Substitutions in a minibinder against a DUF2124 protein

The target was a DUF2124 domain-containing protein from the TACK group.

Target sequence: MASRRLICSGKGVVGLTRCFKDLISKLNLSKESKITFFGTPAVCLPFIELLAYAIRDVTNNMVFVPGVSIDMAVKLKPIEGYGYQIGEKADPHNSDVVVLLGGLAMPISKLTVEDIIDVVNKVLKRGGYILGVGFMGIFDQTGWSYRVPFTYILDCYCEVKAEAIQMVGVE

Starting binder sequence: NDDDDEKKKKVIAALLPIRDAMRIVLRKLVKLDEDDDDDEEMEALEAIMKELMSIAIPLEPYLVDNDDDDNDDYFEFLLYGQ

Predicted structure:
Amino acid sequence: MASRRLICSGKGVVGLTRCFKDLISKLNLSKESKITFFGTPAVCLPFIELLAYAIRDVTNNMVFVPGVSIDMAVKLKPIEGYGYQIGEKADPHNSDVVVLLGGLAMPISKLTVEDIIDVVNKVLKRGGYILGVGFMGIFDQTGWSYRVPFTYILDCYCEVKAEAIQMVGVE
Amino acid sequence: NDDDDEKKKKVIAALLPIRDAMRIVLRKLVKLDEDDDDDEEMEALEAIMKELMSIAIPLEPYLVDNDDDDNDDYFEFLLYGQ
């Protein structure tokens, strides 16, 4: 049974960004550090842009890779007043940090953990860090949390609202 | 083959406006938080975000084919658009 320690908690999108910024701060990165995000280009990318915005004061050297297609990597540019945008083609190799978005781990994505490990091994520096950002415990559900050597996993859990309604019958 | 490409084009056409809506909602959430603003509006935007994700999540995997490594064309279209 793996040991786990809670680092941060929060609510909603704001809690996600605040916790992500806190996790990144613990890595003691420099302005030259490279951070590469992996995720899907429709569902994950808006969140990746948000996360890049949250840590824009740490480094400007941020890259996005769609899926596992490292040859399609693009630069991420946070712009004041606007928040973010994707830019020109970029090189994800020699990354100090890799961030894996949970959309990659969903069974319907048909990506295997081996696909992810292979691509991470290609781009991550020795001694580099691997972060997971997912929803509803996806990395635990798929077993990725035991296969990928994550430094931190940030899980977002949606609030569940349940209402029990008494049906008033006819007497 | 041609039927598969046509389905992927339809999925991309549905996903692009959903992704743009997600970007707008996320930007508004960050702005409201920075301004220490209306909790009711933030809760509504969080709910809208969940609905947008619920539509997009089942659609995006249609663009990935484990039997075909030609995903780069669809990724380039999603990244740069038309």

All structures and binding outcomes described here were predicted by computer rather than measured.

The first mutant combined Met53Leu and Ala56Val in the binder's second helix, and predicted affinity decreased sharply. Met53 had rested against the target's Phe47 and Phe135, but leucine reached only Phe47. Val56 pressed on the target's Val43, which alanine had merely grazed. A long, flexible methionine may have suited the two aromatic rings better, or valine may have crowded its neighbor. The starting design remained the parent sequence.

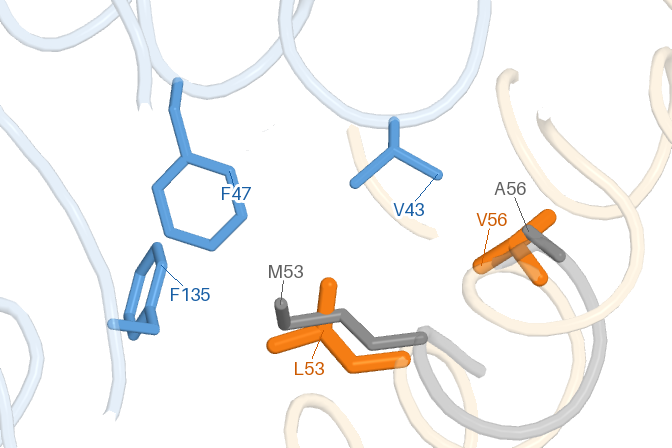
Met53Leu and Ala56Val by the target's Val43, Phe47 and Phe135, with old side chains gray, new ones orange and target residues blue. These views use one predicted model apiece and draw its polar contacts as dashes; the discussion ignores those that don't recur across predictions.

Arg23Ala with Val30Ala, both in the first helix, left predicted affinity essentially unchanged. Arg23 had lain against the target's Pro46 and formed a salt bridge with Glu49, while Val30 had packed against the target's Leu50 and Tyr53. The alanines made only glancing contact, so the contacts did not explain this tolerance. Neither substitution was kept.

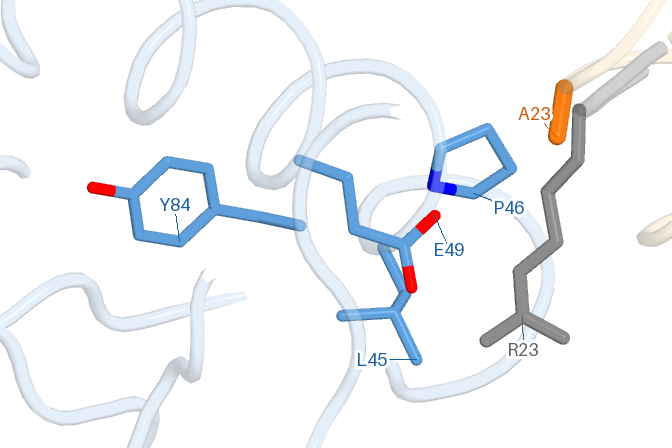
Arg23Ala by the target's Leu45, Pro46, Glu49 and Tyr84.

With Glu46Asp and Pro61Gln in the second helix, predicted affinity increased greatly. The shorter Asp46 still touched the target's Gly12 and hydrogen-bonded to the backbone of Val13, though it no longer packed against that valine. Gln61, like proline, lay on the target's Ile108. Elsewhere, the binder's Glu43 gained a salt bridge to the target's Lys11, and its Tyr74 and Phe75 reached the target's Pro41 and Met72, respectively. Proline cannot donate a backbone hydrogen bond, so replacing it may have relaxed the helix, but neither substitution was tested alone. This mutant became the parent sequence.

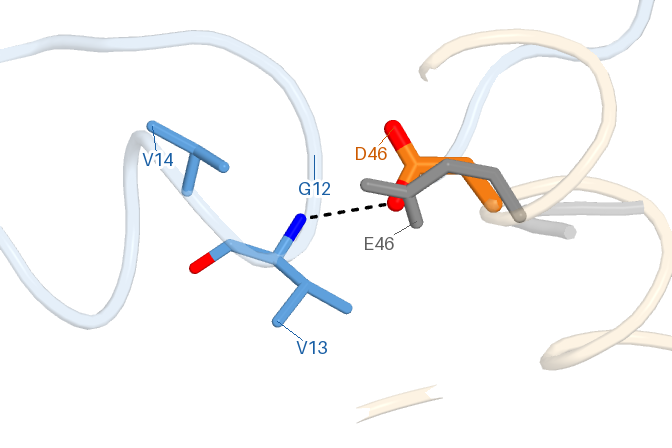
Glu46Asp by the target's Gly12, Val13 and Val14.

Pairing Arg23Ala with the second-helix substitution Ala47Val decreased predicted affinity. The salt bridge to the target's Glu49 disappeared again, and the binder's Met22 lost contact with the target's Val43 and Phe47. Binder position 47 had no stable contact in either form. Since Arg23Ala had been tolerated in another combination, its cost may have depended on context. The parent sequence was retained.

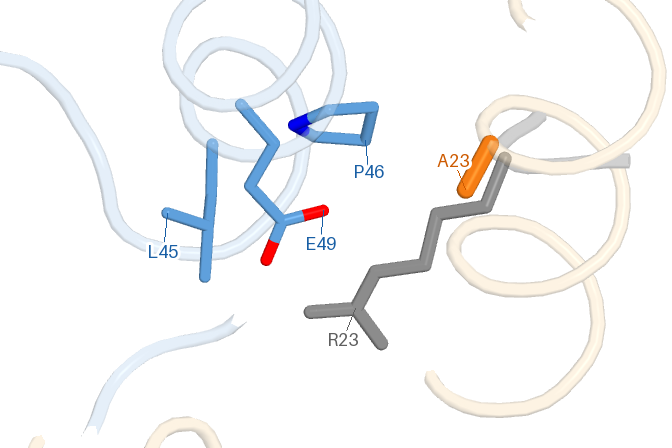
Arg23Ala by the target's Leu45, Pro46 and Glu49.

Predicted affinity decreased for the mutant carrying Arg19Ala in the first helix and Phe75Tyr in the third. Arg19 had hydrogen-bonded to the backbone of the target's Pro41 and lain across Ala42 and Pro46, work that alanine was too short to do. Tyr75 kept phenylalanine's contacts with the target's Pro41, Pro66, Gly67 and Met72. The lost arginine was the more visible cause, although a hydroxyl among those largely nonpolar residues could also have been costly. Both were discarded.

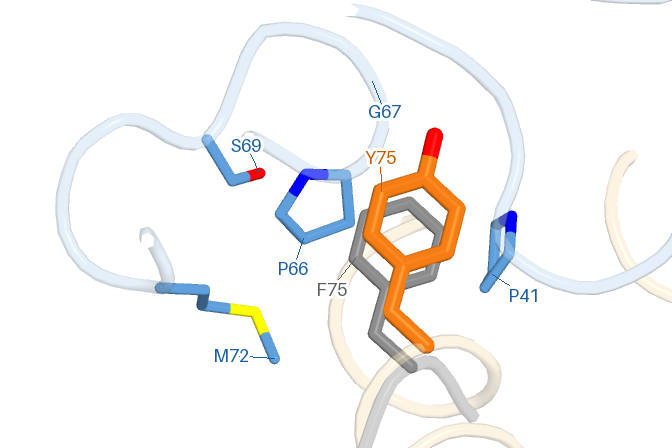
Phe75Tyr by the target's Pro41, Pro66, Gly67, Ser69 and Met72.

When Arg19Ala was combined with Glu43Lys in the second helix, predicted affinity also decreased, and the parent sequence stayed. Besides the missing hydrogen bond to the target's Pro41, the charge reversal removed the salt bridge to the target's Lys11. Lys43 found no lasting partner, as might be expected of one lysine facing another.

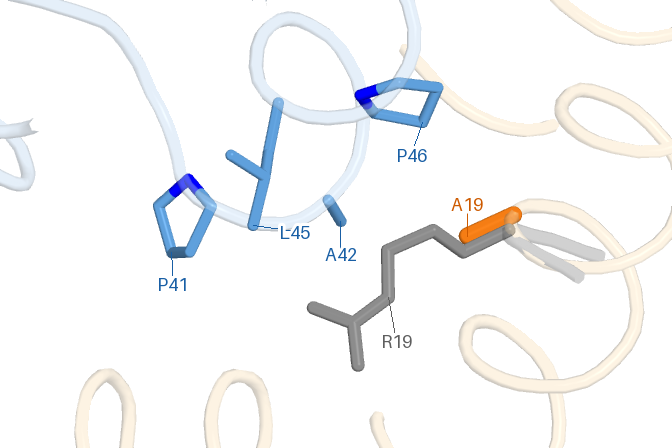
Arg19Ala by the target's Pro41, Ala42, Leu45 and Pro46.

Lys50Gln in the second helix and Tyr80Val in the third made no appreciable difference to predicted affinity. Gln50 settled against the target's Cys158, which lysine had only brushed, while Val80 gave up tyrosine's faint contact with the target's Val74 and Lys89. Both positions seemed peripheral, and the mutant was not carried forward.

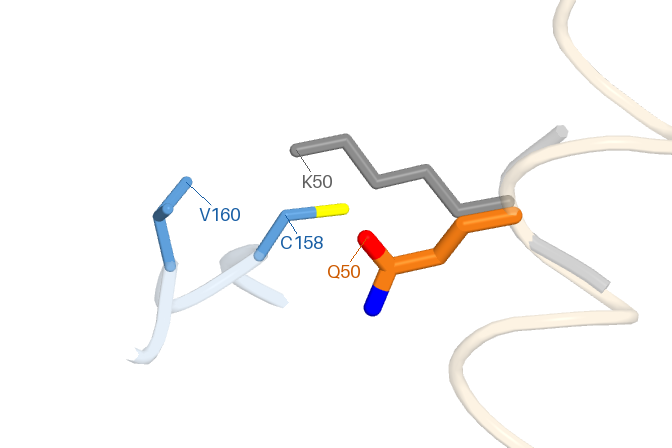
Lys50Gln by the target's Cys158 and Val160.

The next mutant joined Ala47Val to Asp72Arg in the third helix, and predicted affinity increased. Asp72 had no stable contact in the parent sequence, and in the starting design it had sat near a like charge, the target's Asp71. Arg72 formed a salt bridge with that aspartate and packed against the target's Met72. The binder's Val64 also gained contact with the target's Lys110. Val47 remained off the interface, so the complementary charge was the likelier explanation, though it was not isolated. Both substitutions entered the parent sequence.

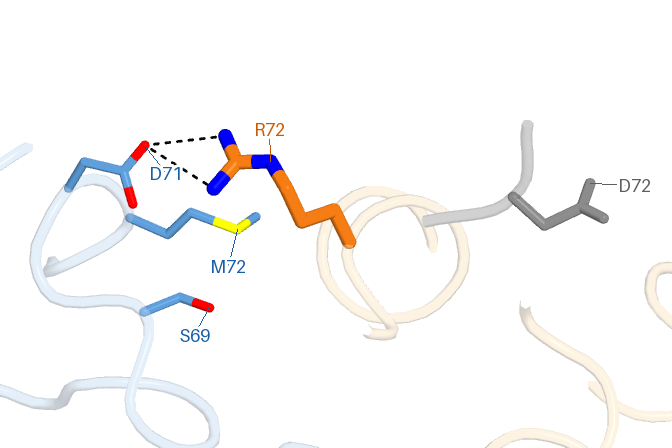
Asp72Arg by the target's Ser69, Asp71 and Met72, with the old binder laid onto the new pose.

Glu34Asp in the first helix with Glu60Met in the second decreased predicted affinity steeply. The mutant could not be placed reliably on the target, so only the old contacts offered clues. Glu34 had hydrogen-bonded to the target's Tyr53 and paired with Arg56, partners that aspartate might not reach. Glu60 had hydrogen-bonded to the target's Thr40 and the backbone of Ala42 and Val43. A carboxylate suits such a cluster of donors, whereas methionine is a poor acceptor. Both glutamates were retained.

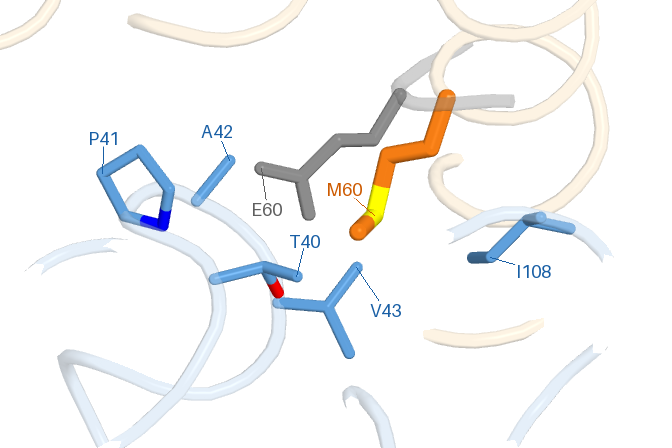
Glu60Met by the target's Thr40, Pro41, Ala42, Val43 and Ile108, with the mutant laid onto the earlier design's pose.

A decrease in predicted affinity followed Asp46Glu and Val64Thr in the second helix. The restored glutamate made additional contacts, packing on the target's Val13 and hydrogen-bonding to the backbone of Val14 too. However, Val64 had nestled against the target's Ile108, Ser109 and Lys110, with a backbone hydrogen bond to Lys110, and the more polar threonine scarcely touched them. The binder's Gln61 also lost a hydrogen bond it had acquired to the backbone of the target's Ile108. Loosening at this loop may have outweighed any gain, and the mutant was dropped.

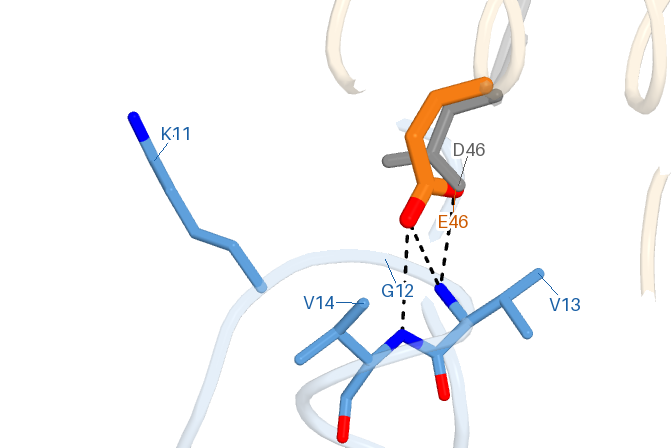
Asp46Glu by the target's Lys11, Gly12, Val13 and Val14.

Arg23Ala together with Phe75Lys decreased predicted affinity and was set aside. Lys75 hydrogen-bonded to the target's Ser69 and still touched Pro66 and Met72, but it lost the ring's contacts with Pro41 and Gly67. A slender, charged chain probably covered this patch less well than a flat ring. The salt bridge to the target's Glu49 was missing too, so the cause could not be assigned.

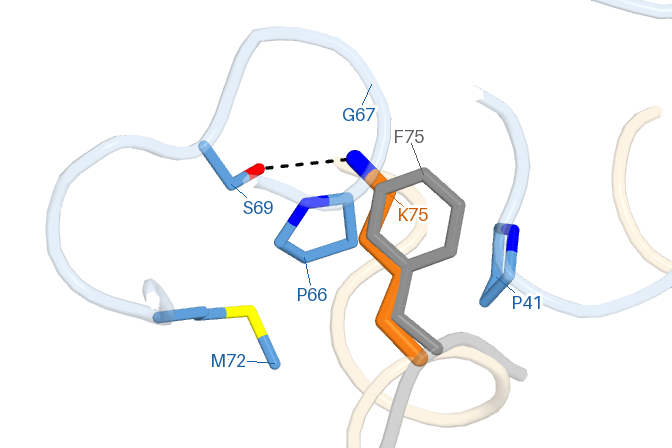
Phe75Lys by the target's Pro41, Pro66, Gly67, Ser69 and Met72.

For Phe75Tyr and Leu79Phe, both in the third helix, predicted affinity decreased. Tyr75 preserved the old contacts, and Phe79 added the target's Pro66 and Met72 to leucine's partners, Phe64 and Ile86. The contacts therefore did not explain the loss, though crowding or a poorly accommodated hydroxyl was possible. The parent sequence stood.

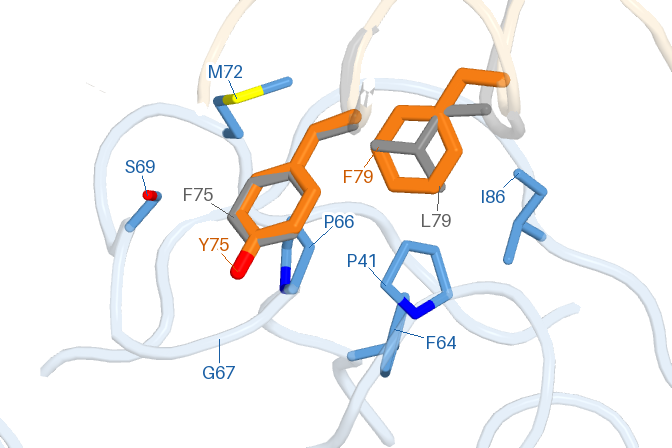
Phe75Tyr and Leu79Phe by the target's Pro41, Phe64, Pro66, Gly67, Ser69, Met72 and Ile86.

Introducing Asp33Tyr in the first helix alongside Arg72Ala decreased predicted affinity. Tyr33 still lay against the target's Val14 but could not replace aspartate's salt bridge with Arg18. Ala72 lost the bridge to the target's Asp71 and hardly reached Met72. Either missing charge pair could have mattered, and neither substitution was adopted.

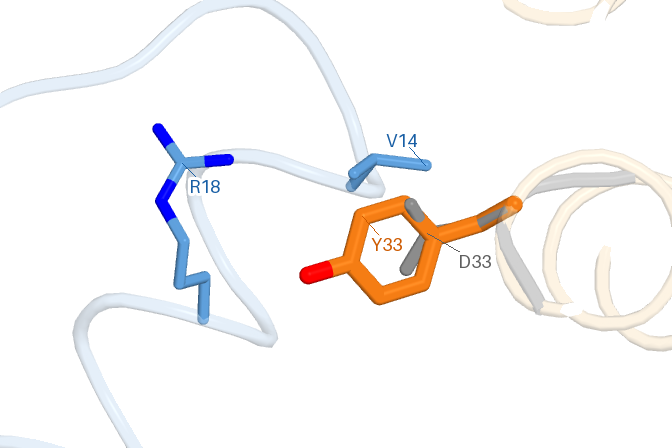
Asp33Tyr by the target's Val14 and Arg18.

The mutant with Ala21Leu in the first helix and Arg72Asp showed decreased predicted affinity. Binder position 21 had no persistent contact before or after. Asp72 touched the target's Met72 but exchanged attraction to Asp71 for probable repulsion, and the binder's Val64 lost its backbone hydrogen bond to the target's Lys110. The parent sequence was kept.

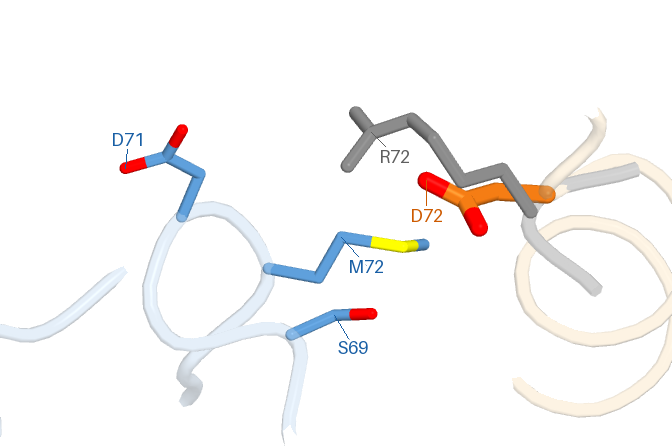
Arg72Asp by the target's Ser69, Asp71 and Met72.

Ala56Tyr and Gln61Arg in the second helix brought a large decrease in predicted affinity, with no dependable binding pose, and were rejected. Ala56 had sat just within reach of the target's Val43, and Gln61 had packed on the target's Ile108 and hydrogen-bonded to its backbone. Arginine may have disturbed that fit. Yet both mutants that enlarged Ala56 fared very poorly, suggesting little room there, although each carried another substitution.

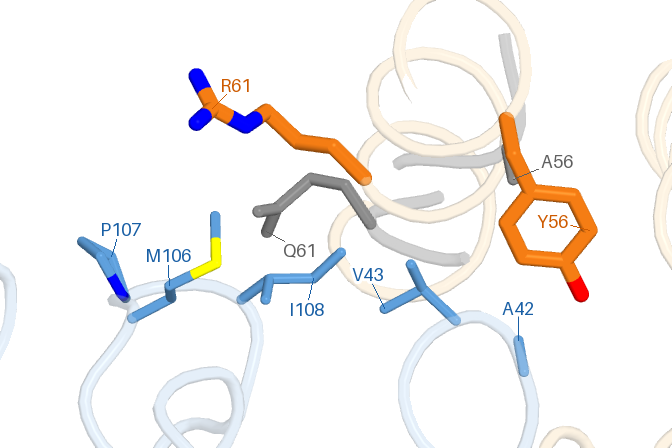
Gln61Arg and Ala56Tyr by the target's Ala42, Val43, Met106, Pro107 and Ile108.

With Met22Tyr in the first helix and Tyr80Phe, predicted affinity decreased sharply. Tyr22 kept methionine's contacts with the target's Val43, Pro46 and Phe47 and added a hydrogen bond to the Val43 backbone, while Phe80 packed on the target's Val74. These gains did not account for the result. The rigid ring at position 22 may have shifted the binder, whose Val64 lost its backbone hydrogen bond to the target's Lys110. The mutant was not retained.

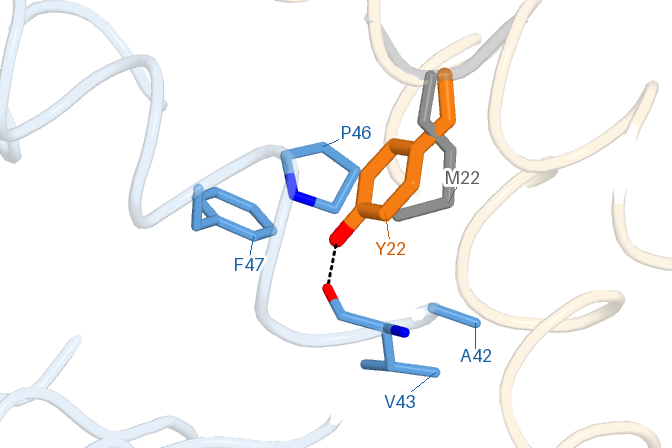
Met22Tyr by the target's Ala42, Val43, Pro46 and Phe47.

Combining Lys50Asn with Arg72Asp decreased predicted affinity, leaving the parent sequence in place. Lys50 had by now been touching the target's Cys158 and Val160, and asparagine reached only Cys158. Asp72 made no stable contact. All three mutants that replaced Arg72 had lost ground, consistent with a useful salt bridge to the target's Asp71.

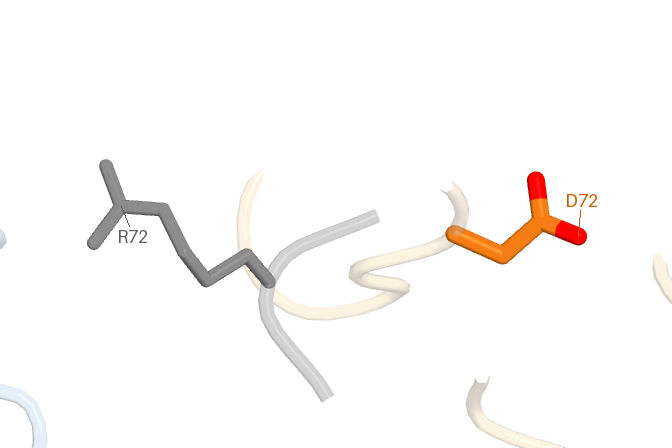
Arg72Asp with the old binder laid onto the new pose and no target residue close enough to be drawn.

The best design carried Glu46Asp, Ala47Val, Pro61Gln and Asp72Arg. Its interface was confidently modelled, and its predicted affinity had increased greatly over that of the starting design.

Final binder sequence: NDDDDEKKKKVIAALLPIRDAMRIVLRKLVKLDEDDDDDEEMEALDVIMKELMSIAIPLEQYLVDNDDDDNRDYFEFLLYGQ

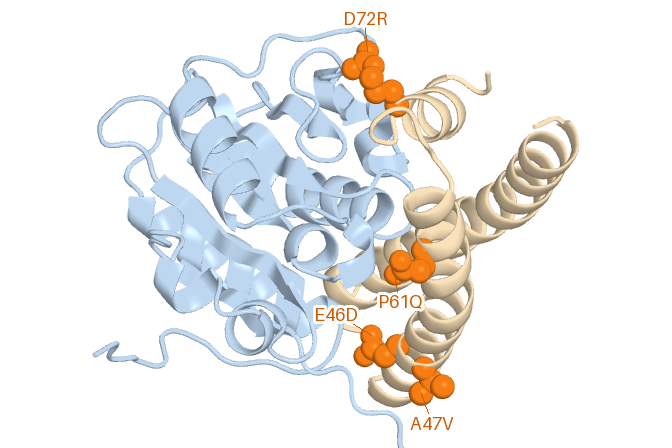
The final complex, with the target pale blue, the binder pale orange and side chains that differ from the start as orange spheres.

Taken together, and allowing that substitutions always came in pairs, the predictions favored a nonpolar center with flexible methionines at binder positions 22 and 53 against the target's Phe47. The unvaried Leu26 and Met49 shared that surface, and a small alanine suited binder position 56. The binder's Phe75 and Leu79 covered the target patch around Pro41, Phe64 and Pro66, while its Gln61 and Val64 held the target loop from Ile108 to Lys110.

Around this center, the predictions favored polar groups matched to their partners. The binder's Arg19 and Glu60 hydrogen-bonded to the target stretch from Thr40 to Val43, and its Asp46 to the backbone of the target's Val13. Acidic side chains at binder positions 33, 34 and 43 met the target's Arg18, Arg56 and Lys11, respectively, and an arginine at 72 met the target's Asp71. The changes to avoid, on these predictions, were extra bulk at binder positions 22, 56 and 79, polar replacements at 64 and 75, loss of those hydrogen bonds and salt bridges, and like charges facing across the interface.